# Fitting a minibinder to a YopX domain

A tyrosine, with its broad ring and polar tip, stands out in this site on a YopX domain-containing protein. Facing it is an 83-residue helical minibinder. All structures and binding outcomes here are computed predictions, and none has been checked by experiment.

Target sequence: MNREILFRAKHIHTIPDNEHLNGTWAHGYLSDKDYIYDKSLEGEFLVDENTICQYTGLHDKNGKRIWENDILMCHDNPKDLVKAVFGEFNVIEVESEEVIDSVIGWHYEVIPTDELSKCEPFCYSMPLTDTYIKLNEMEVVGNVFDNPKLLEEENVHGTD

Starting binder: MSKKKKIKRKKKIIKFLMKKIKKLNKLGIELTDENIKRLNKGYASQFAAKDILEGKDGFTVDEIYELLKEAYEIAVKKLEEEQ

Modelled complex:
């Protein structure tokens, strides 16, 4: 089936046999809110439920899988970052700026990295689809759990 | 796309960009070449995606990017004339 529902989450074990996995990702099928069966490790593993990310079913420009809460760079510019999210969002017709629909689904949101990108709107949230990924030249550069510093604004007036 | 349709769409894109440039100017954000390039790249991708998803023979990303550069030049001249 090409529509597998896949998750990843961080290992969190107190048992000595598995402690070496802590801080790394388990990938696979979620059960009981906090276990993932990871076929590559041939087991079911306790994970941190606060780090659970669903697979979007999509790939970035390099063929890398895009997961929930991944950080995507647009147009090879490290200041132009978006986050992959699932949820309700407004569809805005670009030319009119009118809200034309409200949908639940995969979309991307601008991460405000500097004064320009925090101006509303720098660019609109849009559905996360192969077309938008291709035209924005999206590339996975991290995620909110491994790379929290990518979410921080470049702040010149607060550096003191 | 016919010549008349291209001219009409070009005018809409220019009007859209002028609105964004005026907002940035009001907020005191410097209109550097880098900031304008980032704005143009972002919106060009979204305009082009709209045409593709609607099955229209519209502008490519590169064509819209060139229209946005032209619109930037027009917007700067208008802001200078208003001062």
């Amino acid at each position: 089936m090409n529509r597998e529902i896949l998750f990843r989450a961080k290992h969190i074990h107190t048992i000595p046999d598995n402690e070496h996995l802590n801080g790394t990702w388990a990938h696979g099928y979620l059960s009981d809110k906090d276990y993932i069966y990871d076929k590559s490790l041939e087991g079911e593993f306790l994970v941190d439920e606060n780090t659970i990310c669903q697979y979007t079913g999509l790939h970035d420009k390099n063929g890398k899988r895009i997961w929930e809460n991944d950080i995507l760079m647009c147009h090879d510019n490290p200041k132009d970052l978006v986050k992959a999210v699932f949820g309700e969002f407004n569809v805005i017709e670009v030319e009119s700026e009118e809200v034309i629909d409200s949908v639940i689904g995969w979309h991307y949101e601008v991460i405000p990295t500097d004064e320009l990108s925090k101006c509303e709107p720098f660019c609109y949230s849009m559905p996360l689809t192969d077309t938008y990924i291709k035209l924005n030249e999206m590339e996975v550069v991290g995620n909110v759990f491994d790379n929290p510093k990518l979410l921080e604004e470049e702040n010149v007036h607060g550096t003191d | 796309m016919s010549k008349k349709k291209k001219i009409k769409r070009k005018k809409k894109i220019i009007k859209f960009l002028m609105k964004k440039i005026k907002k940035l100017n009001k907020l005191g954000i410097e209109l550097t070449d880098e900031n304008i390039k980032r704005l143009n790249k972002g919106y060009a991708s979204q305009f082009a995606a709209k045409d593709i998803l609607e099955g229209k023979d519209g502008f490519t990303v590169d064509e819209i990017y060139e229209l946005l550069k032209e619109a930037y030049e027009i917007a700067v001249k208008k802001l200078e004339e208003e001062q």

Each candidate makes one or two changes to the parent, the best binder so far, and is compared with it.

## 1. K20Y

Q: Lys20, in the binder's first helix, forms a salt bridge with target Glu97 and a hydrogen bond with Tyr124. What does K20Y do?

A: Predicted affinity decreases. The tyrosine lies against target Glu120 and Pro121, the binder shifts, and salt bridges to Glu95 and Asp80 also disappear. This acidic patch probably prefers a positive charge.

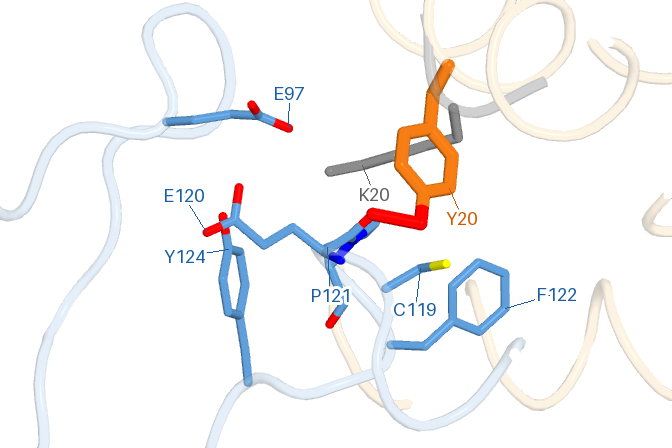
K20Y near target Glu97, Glu120, Pro121 and Tyr124, with the old side chain gray, the new one orange and target residues blue. Here and below, any dashes link polar atoms that lie close in one sampled model; some don't hold up in repeat predictions, and the text doesn't count them.

## 2. R38E+F47N

Q: In the binder's second helix, Arg38 pairs with target Asp80 and Asp114, while Phe47 covers Val94 and Glu95. How does R38E+F47N fare?

A: It is predicted to be deleterious. Glu38 puts a negative charge beside target Asp80, Asn47 only grazes Tyr132, and the binder moves. Charge repulsion, lost nonpolar contact or both could be responsible.

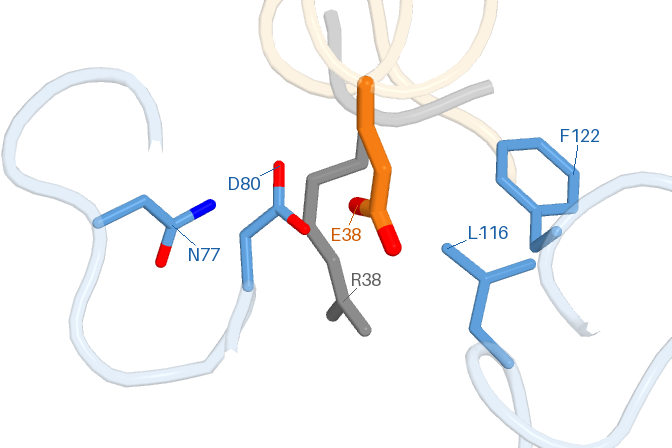
R38E near target Asn77, Asp80, Leu116 and Phe122, with the old binder overlaid on the new pose.

## 3. L53E

Q: Further along that helix, binder Leu53 rests against target Tyr132. What follows from L53E?

A: The candidate is predicted to bind more tightly and becomes the parent. Glu53 still touches the tyrosine and adds hydrogen bonds to target Thr129 and Thr131. A carboxylate plausibly suits this hydroxyl-rich edge, though contacts elsewhere change too.

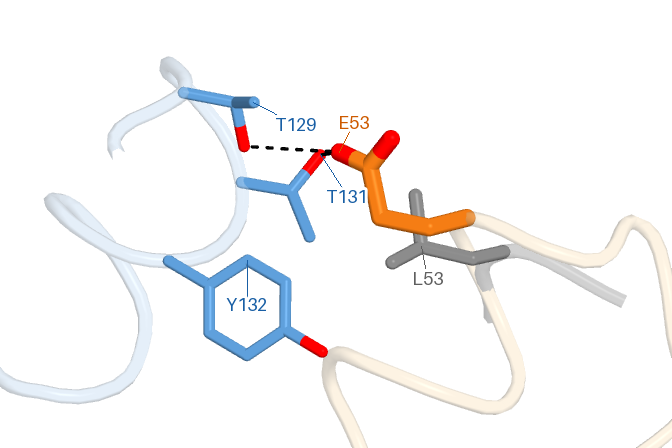
L53E beside target Thr129, Thr131 and Tyr132.

## 4. K41Q+E54T

Q: Also in the second helix, binder Lys41 leans on target His75, and binder Glu54 has no lasting partner. Does K41Q+E54T matter?

A: The pair is predicted to be neutral, so the parent stays. Gln41 keeps the histidine contact, which apparently needs no charge, and Thr54 remains unengaged.

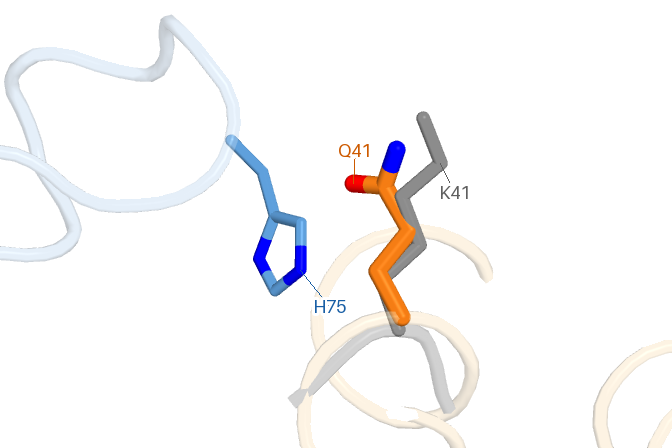
K41Q beside target His75.

## 5. Q46G

Q: Binder Gln46, midway along the second helix, hydrogen-bonds to target Tyr108 and the backbone of Tyr124, and touches Cys123. What is the effect of Q46G?

A: Predicted affinity hardly moves, and glycine is not adopted. It merely brushes target Val94. The glutamine's bonds may only have repaid the cost of taking a polar group out of water.

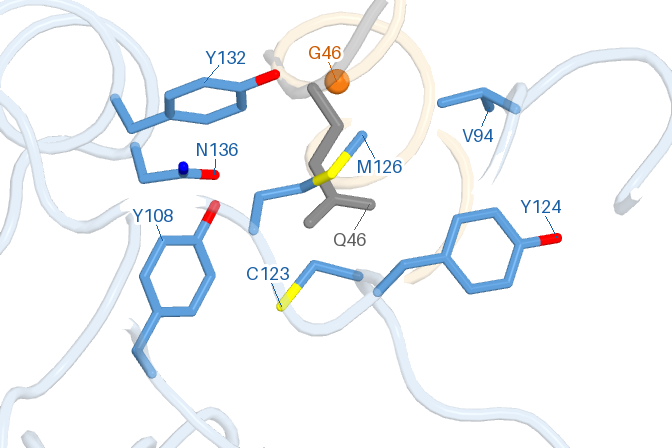
Q46G among target Val94, Tyr108, Cys123, Tyr124, Met126 and Tyr132.

## 6. I13L+K50E

Q: Ile13, in the binder's first helix, skims target Glu95, and Lys50, in its second, lies against Glu93. What about I13L+K50E?

A: The combination is predicted to be beneficial, and both changes carry forward. Leu13 makes no persistent contact, while Glu50 touches target Val94 and hydrogen-bonds to its backbone. That bond might help, as might leucine's preference for helices, but neither change can claim the credit alone.

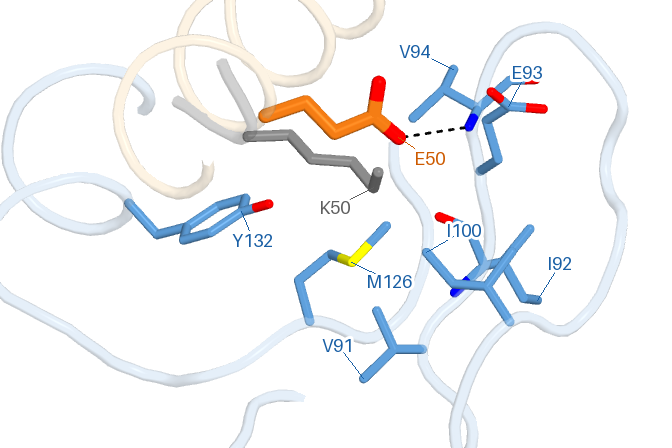
K50E near target Ile92, Glu93, Val94 and Met126.

## 7. K41R+E53V

Q: Binder Lys41 touches target His75, and binder Glu53 bonds to Thr129 and Thr131 beside Tyr132. How does K41R+E53V compare?

A: It is level with the parent by the score and is set aside. Arg41 retains the histidine contact, and Val53 keeps only the tyrosine. The threonine bonds thus look dispensable here, unless arginine masks their loss.

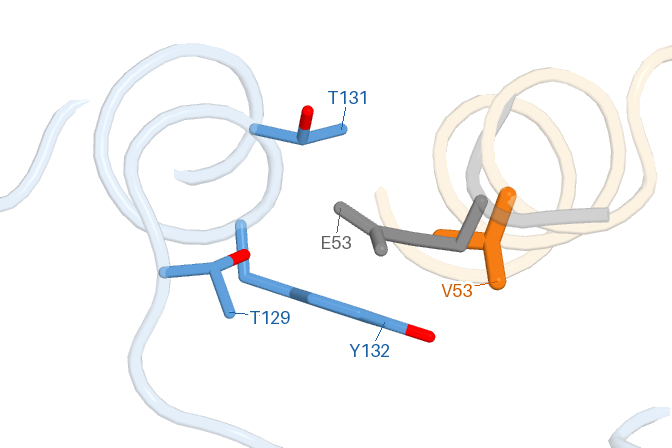
E53V beside target Thr129, Thr131 and Tyr132.

## 8. N35D+V61A

Q: Asn35, in the binder's second helix, meets target Leu116, and Val61, in its third, meets Leu135. What comes of N35D+V61A?

A: These changes are predicted to be harmless but are not kept. Asp35, similar in shape to asparagine, still reaches target Leu116. Ala61 nearly loses Leu135, suggesting that this contact contributes little.

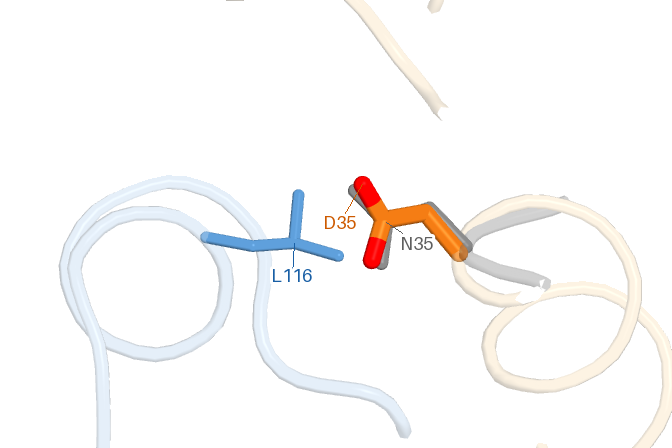
N35D beside target Leu116.

## 9. G42A

Q: Gly42, in the binder's second helix, has only faint contact with target His75 and Phe122. What does G42A bring?

A: Predicted affinity is about the same, and the parent stands. The added methyl group settles against Phe122, probably covering too little surface to matter.

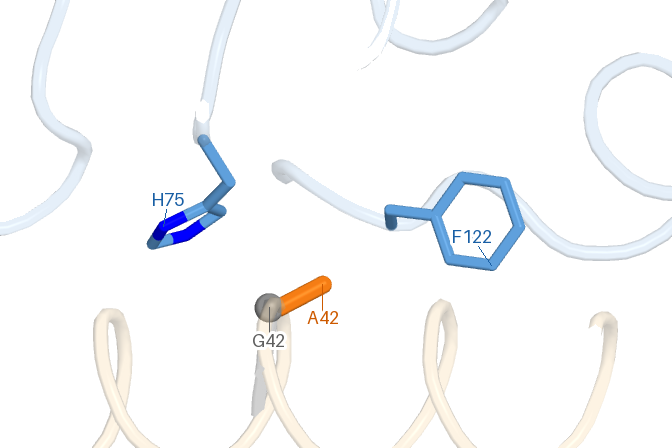
G42A near target His75 and Phe122.

## 10. L67M

Q: Leu67, in the binder's third helix, makes no regular contact with the target. How does L67M turn out?

A: It is predicted to be neutral and is left behind. Methionine is also nonpolar and also stays clear of the target.

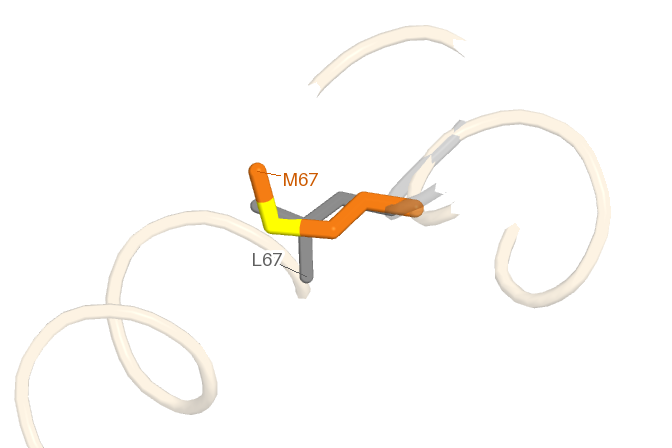
L67M, with no target residue near enough to draw.

## 11. K12R+Q46L

Q: Lys12, in the binder's first helix, touches target Glu95, while binder Gln46 bonds to Tyr108 and the Tyr124 backbone. What happens with K12R+Q46L?

A: Predicted affinity increases, making this the new parent. Arg12 forms a salt bridge with target Glu95, and Leu46 nestles among Val94, Met126 and Tyr132. Charge pairing and nonpolar burial are both plausible causes, and their shares are unknown.

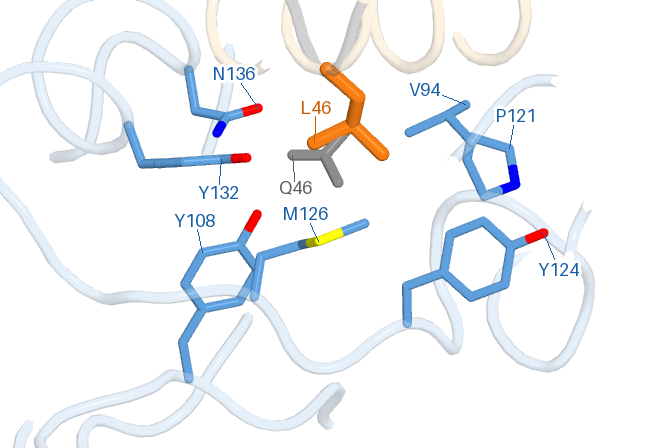
Q46L among target Val94, Tyr108, Tyr124, Met126 and Tyr132.

## 12. K23Y+A49H

Q: Lys23, in the binder's first helix, pairs with target Glu120, and Ala49, in its second, sits against Tyr132. Where does K23Y+A49H land?

A: It is inferior by the score and is dropped. Tyr23 trades the salt bridge for a hydrogen bond to the target's Cys119 backbone, while His49 touches Thr131, Tyr132 and Leu135. The lost charge or crowding at position 49 may outweigh these added contacts.

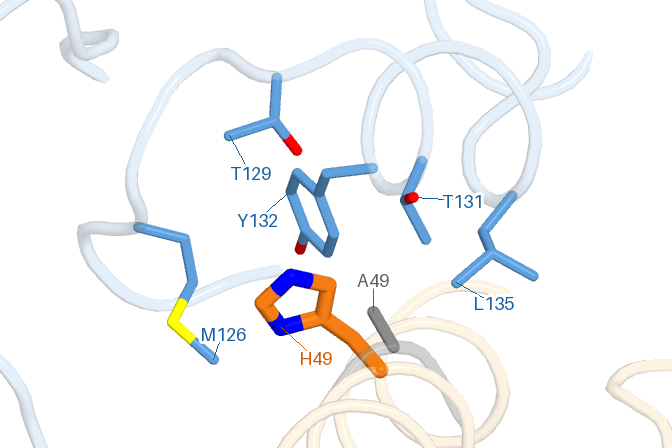
A49H near target Met126, Thr131, Tyr132 and Leu135.

## 13. E50K

Q: Binder Glu50 touches target Glu93 and Val94 and bonds to the latter's backbone. What does restoring lysine with E50K do?

A: The reversal is predicted to be neutral, so glutamate stays. Lys50 lies against target Val94 and Met126, and binder Glu53 loses its threonine bonds. Either long side chain seems to serve in this parent, which cautions against crediting Glu50 alone for candidate 6.

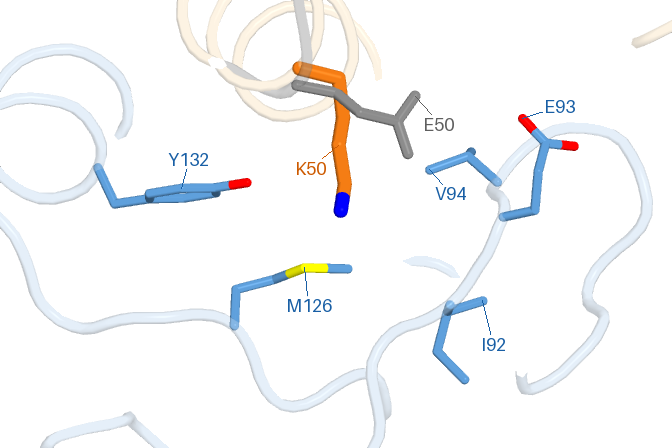
E50K near target Glu93, Val94, Met126 and Tyr132.

## 14. K20R

Q: Binder Lys20 now forms salt bridges with both target Glu97 and Glu120. Does K20R make a difference?

A: Predicted affinity holds steady, and lysine is retained. Arginine makes the same bridges. Alongside K20Y, this suggests that positive charge matters more than which residue supplies it.

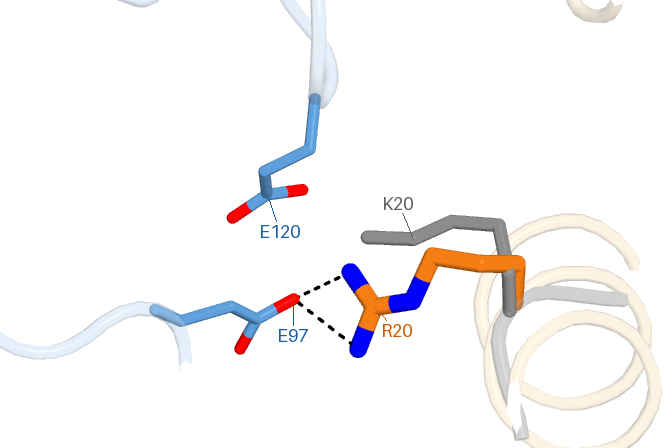
K20R with target Glu97 and Glu120.

## 15. E34F+I52L

Q: In the binder's second helix, Glu34 pairs with target Lys79 and Ile52 touches Thr131. How does E34F+I52L perform?

A: The candidate is predicted to bind more weakly and is not kept. Phe34 meets target Asn77 and gives up the salt bridge, while Leu52 preserves the threonine contact. A nonpolar ring beside a polar loop is the likelier cause, though it is not tested alone.

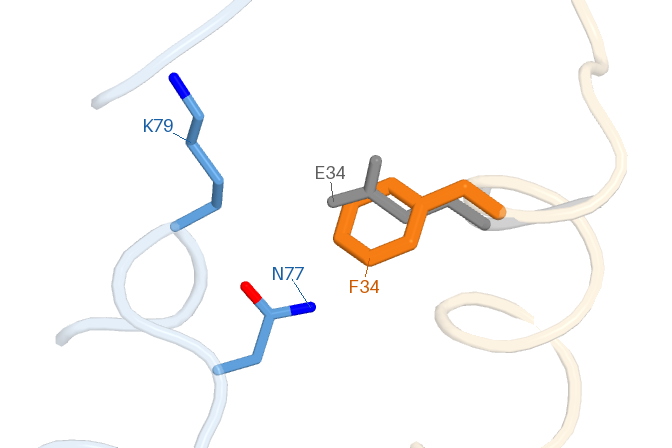
E34F near target Asn77 and Lys79.

## 16. L46N+A49R

Q: Binder Leu46 sits among target Val94, Met126 and Tyr132, and binder Ala49 adjoins that same tyrosine. What results from L46N+A49R?

A: Predicted affinity decreases sharply, and the parent remains. Asn46 touches only target Val94 and Cys123, while Arg49 reaches across Met126, Tyr132 and Leu135. Since position 46 earlier tolerated both glutamine and glycine, a bulky charge at 49 is suspect, although losing leucine may also contribute.

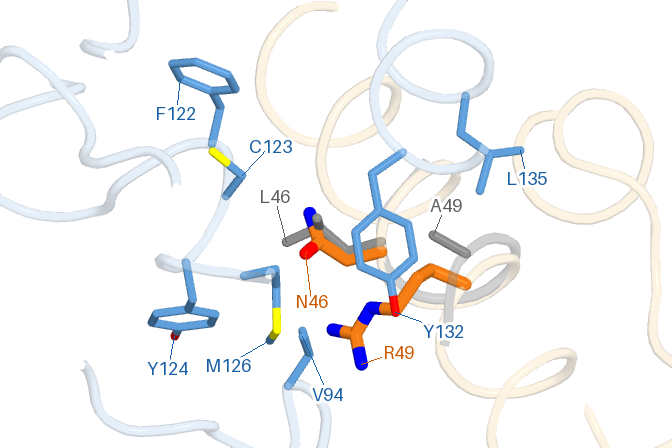
L46N+A49R among target Val94, Cys123, Met126, Tyr132 and Leu135.

## What the predictions favor

The best design is candidate 11, carrying K12R+I13L+Q46L+K50E+L53E. It is far superior to the start by the score, and its interface is predicted with confidence.

Final binder: MSKKKKIKRKKRLIKFLMKKIKKLNKLGIELTDENIKRLNKGYASLFAAEDIEEGKDGFTVDEIYELLKEAYEIAVKKLEEEQ

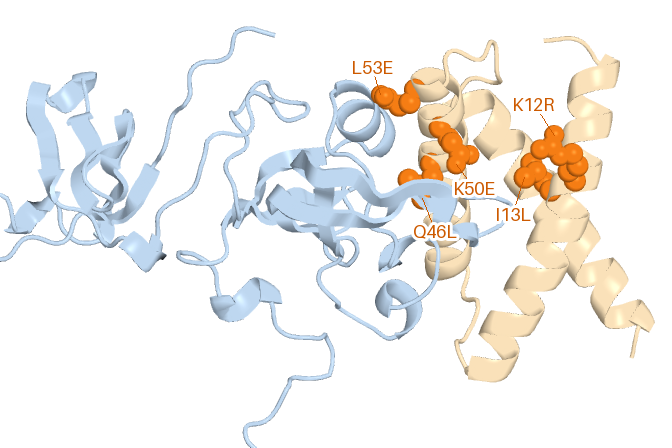
The final complex, with the target pale blue, the binder pale orange and side chains that differ from the start as orange spheres.

The predictions favor a nonpolar center on the binder's second helix: Leu46 and Phe47 over target Val94, and a small Ala49 against Tyr132. Beside it, binder Glu53 suits the target's threonines, though its hydrogen bonds appear optional. Binder Ser45 bonds to target His75 and the Leu135 backbone, but it is never varied.

Around this center, they favor matching charges. Binder Arg9 and Arg12 face target Glu95, Lys20 and Lys23 meet the Glu97 and Glu120 patch, Arg38 pairs with Asp80 and Asp114, and Glu34 pairs with Lys79. Binder positions 35, 41, 42, 50, 54, 61 and 67 tolerate the alternatives tried.

The predictions argue against replacing salt-bridging residues with aromatic rings, placing an acid at binder position 38, or enlarging position 49. Only the loss of charge at position 20 is tested alone, so the other warnings rest on paired changes.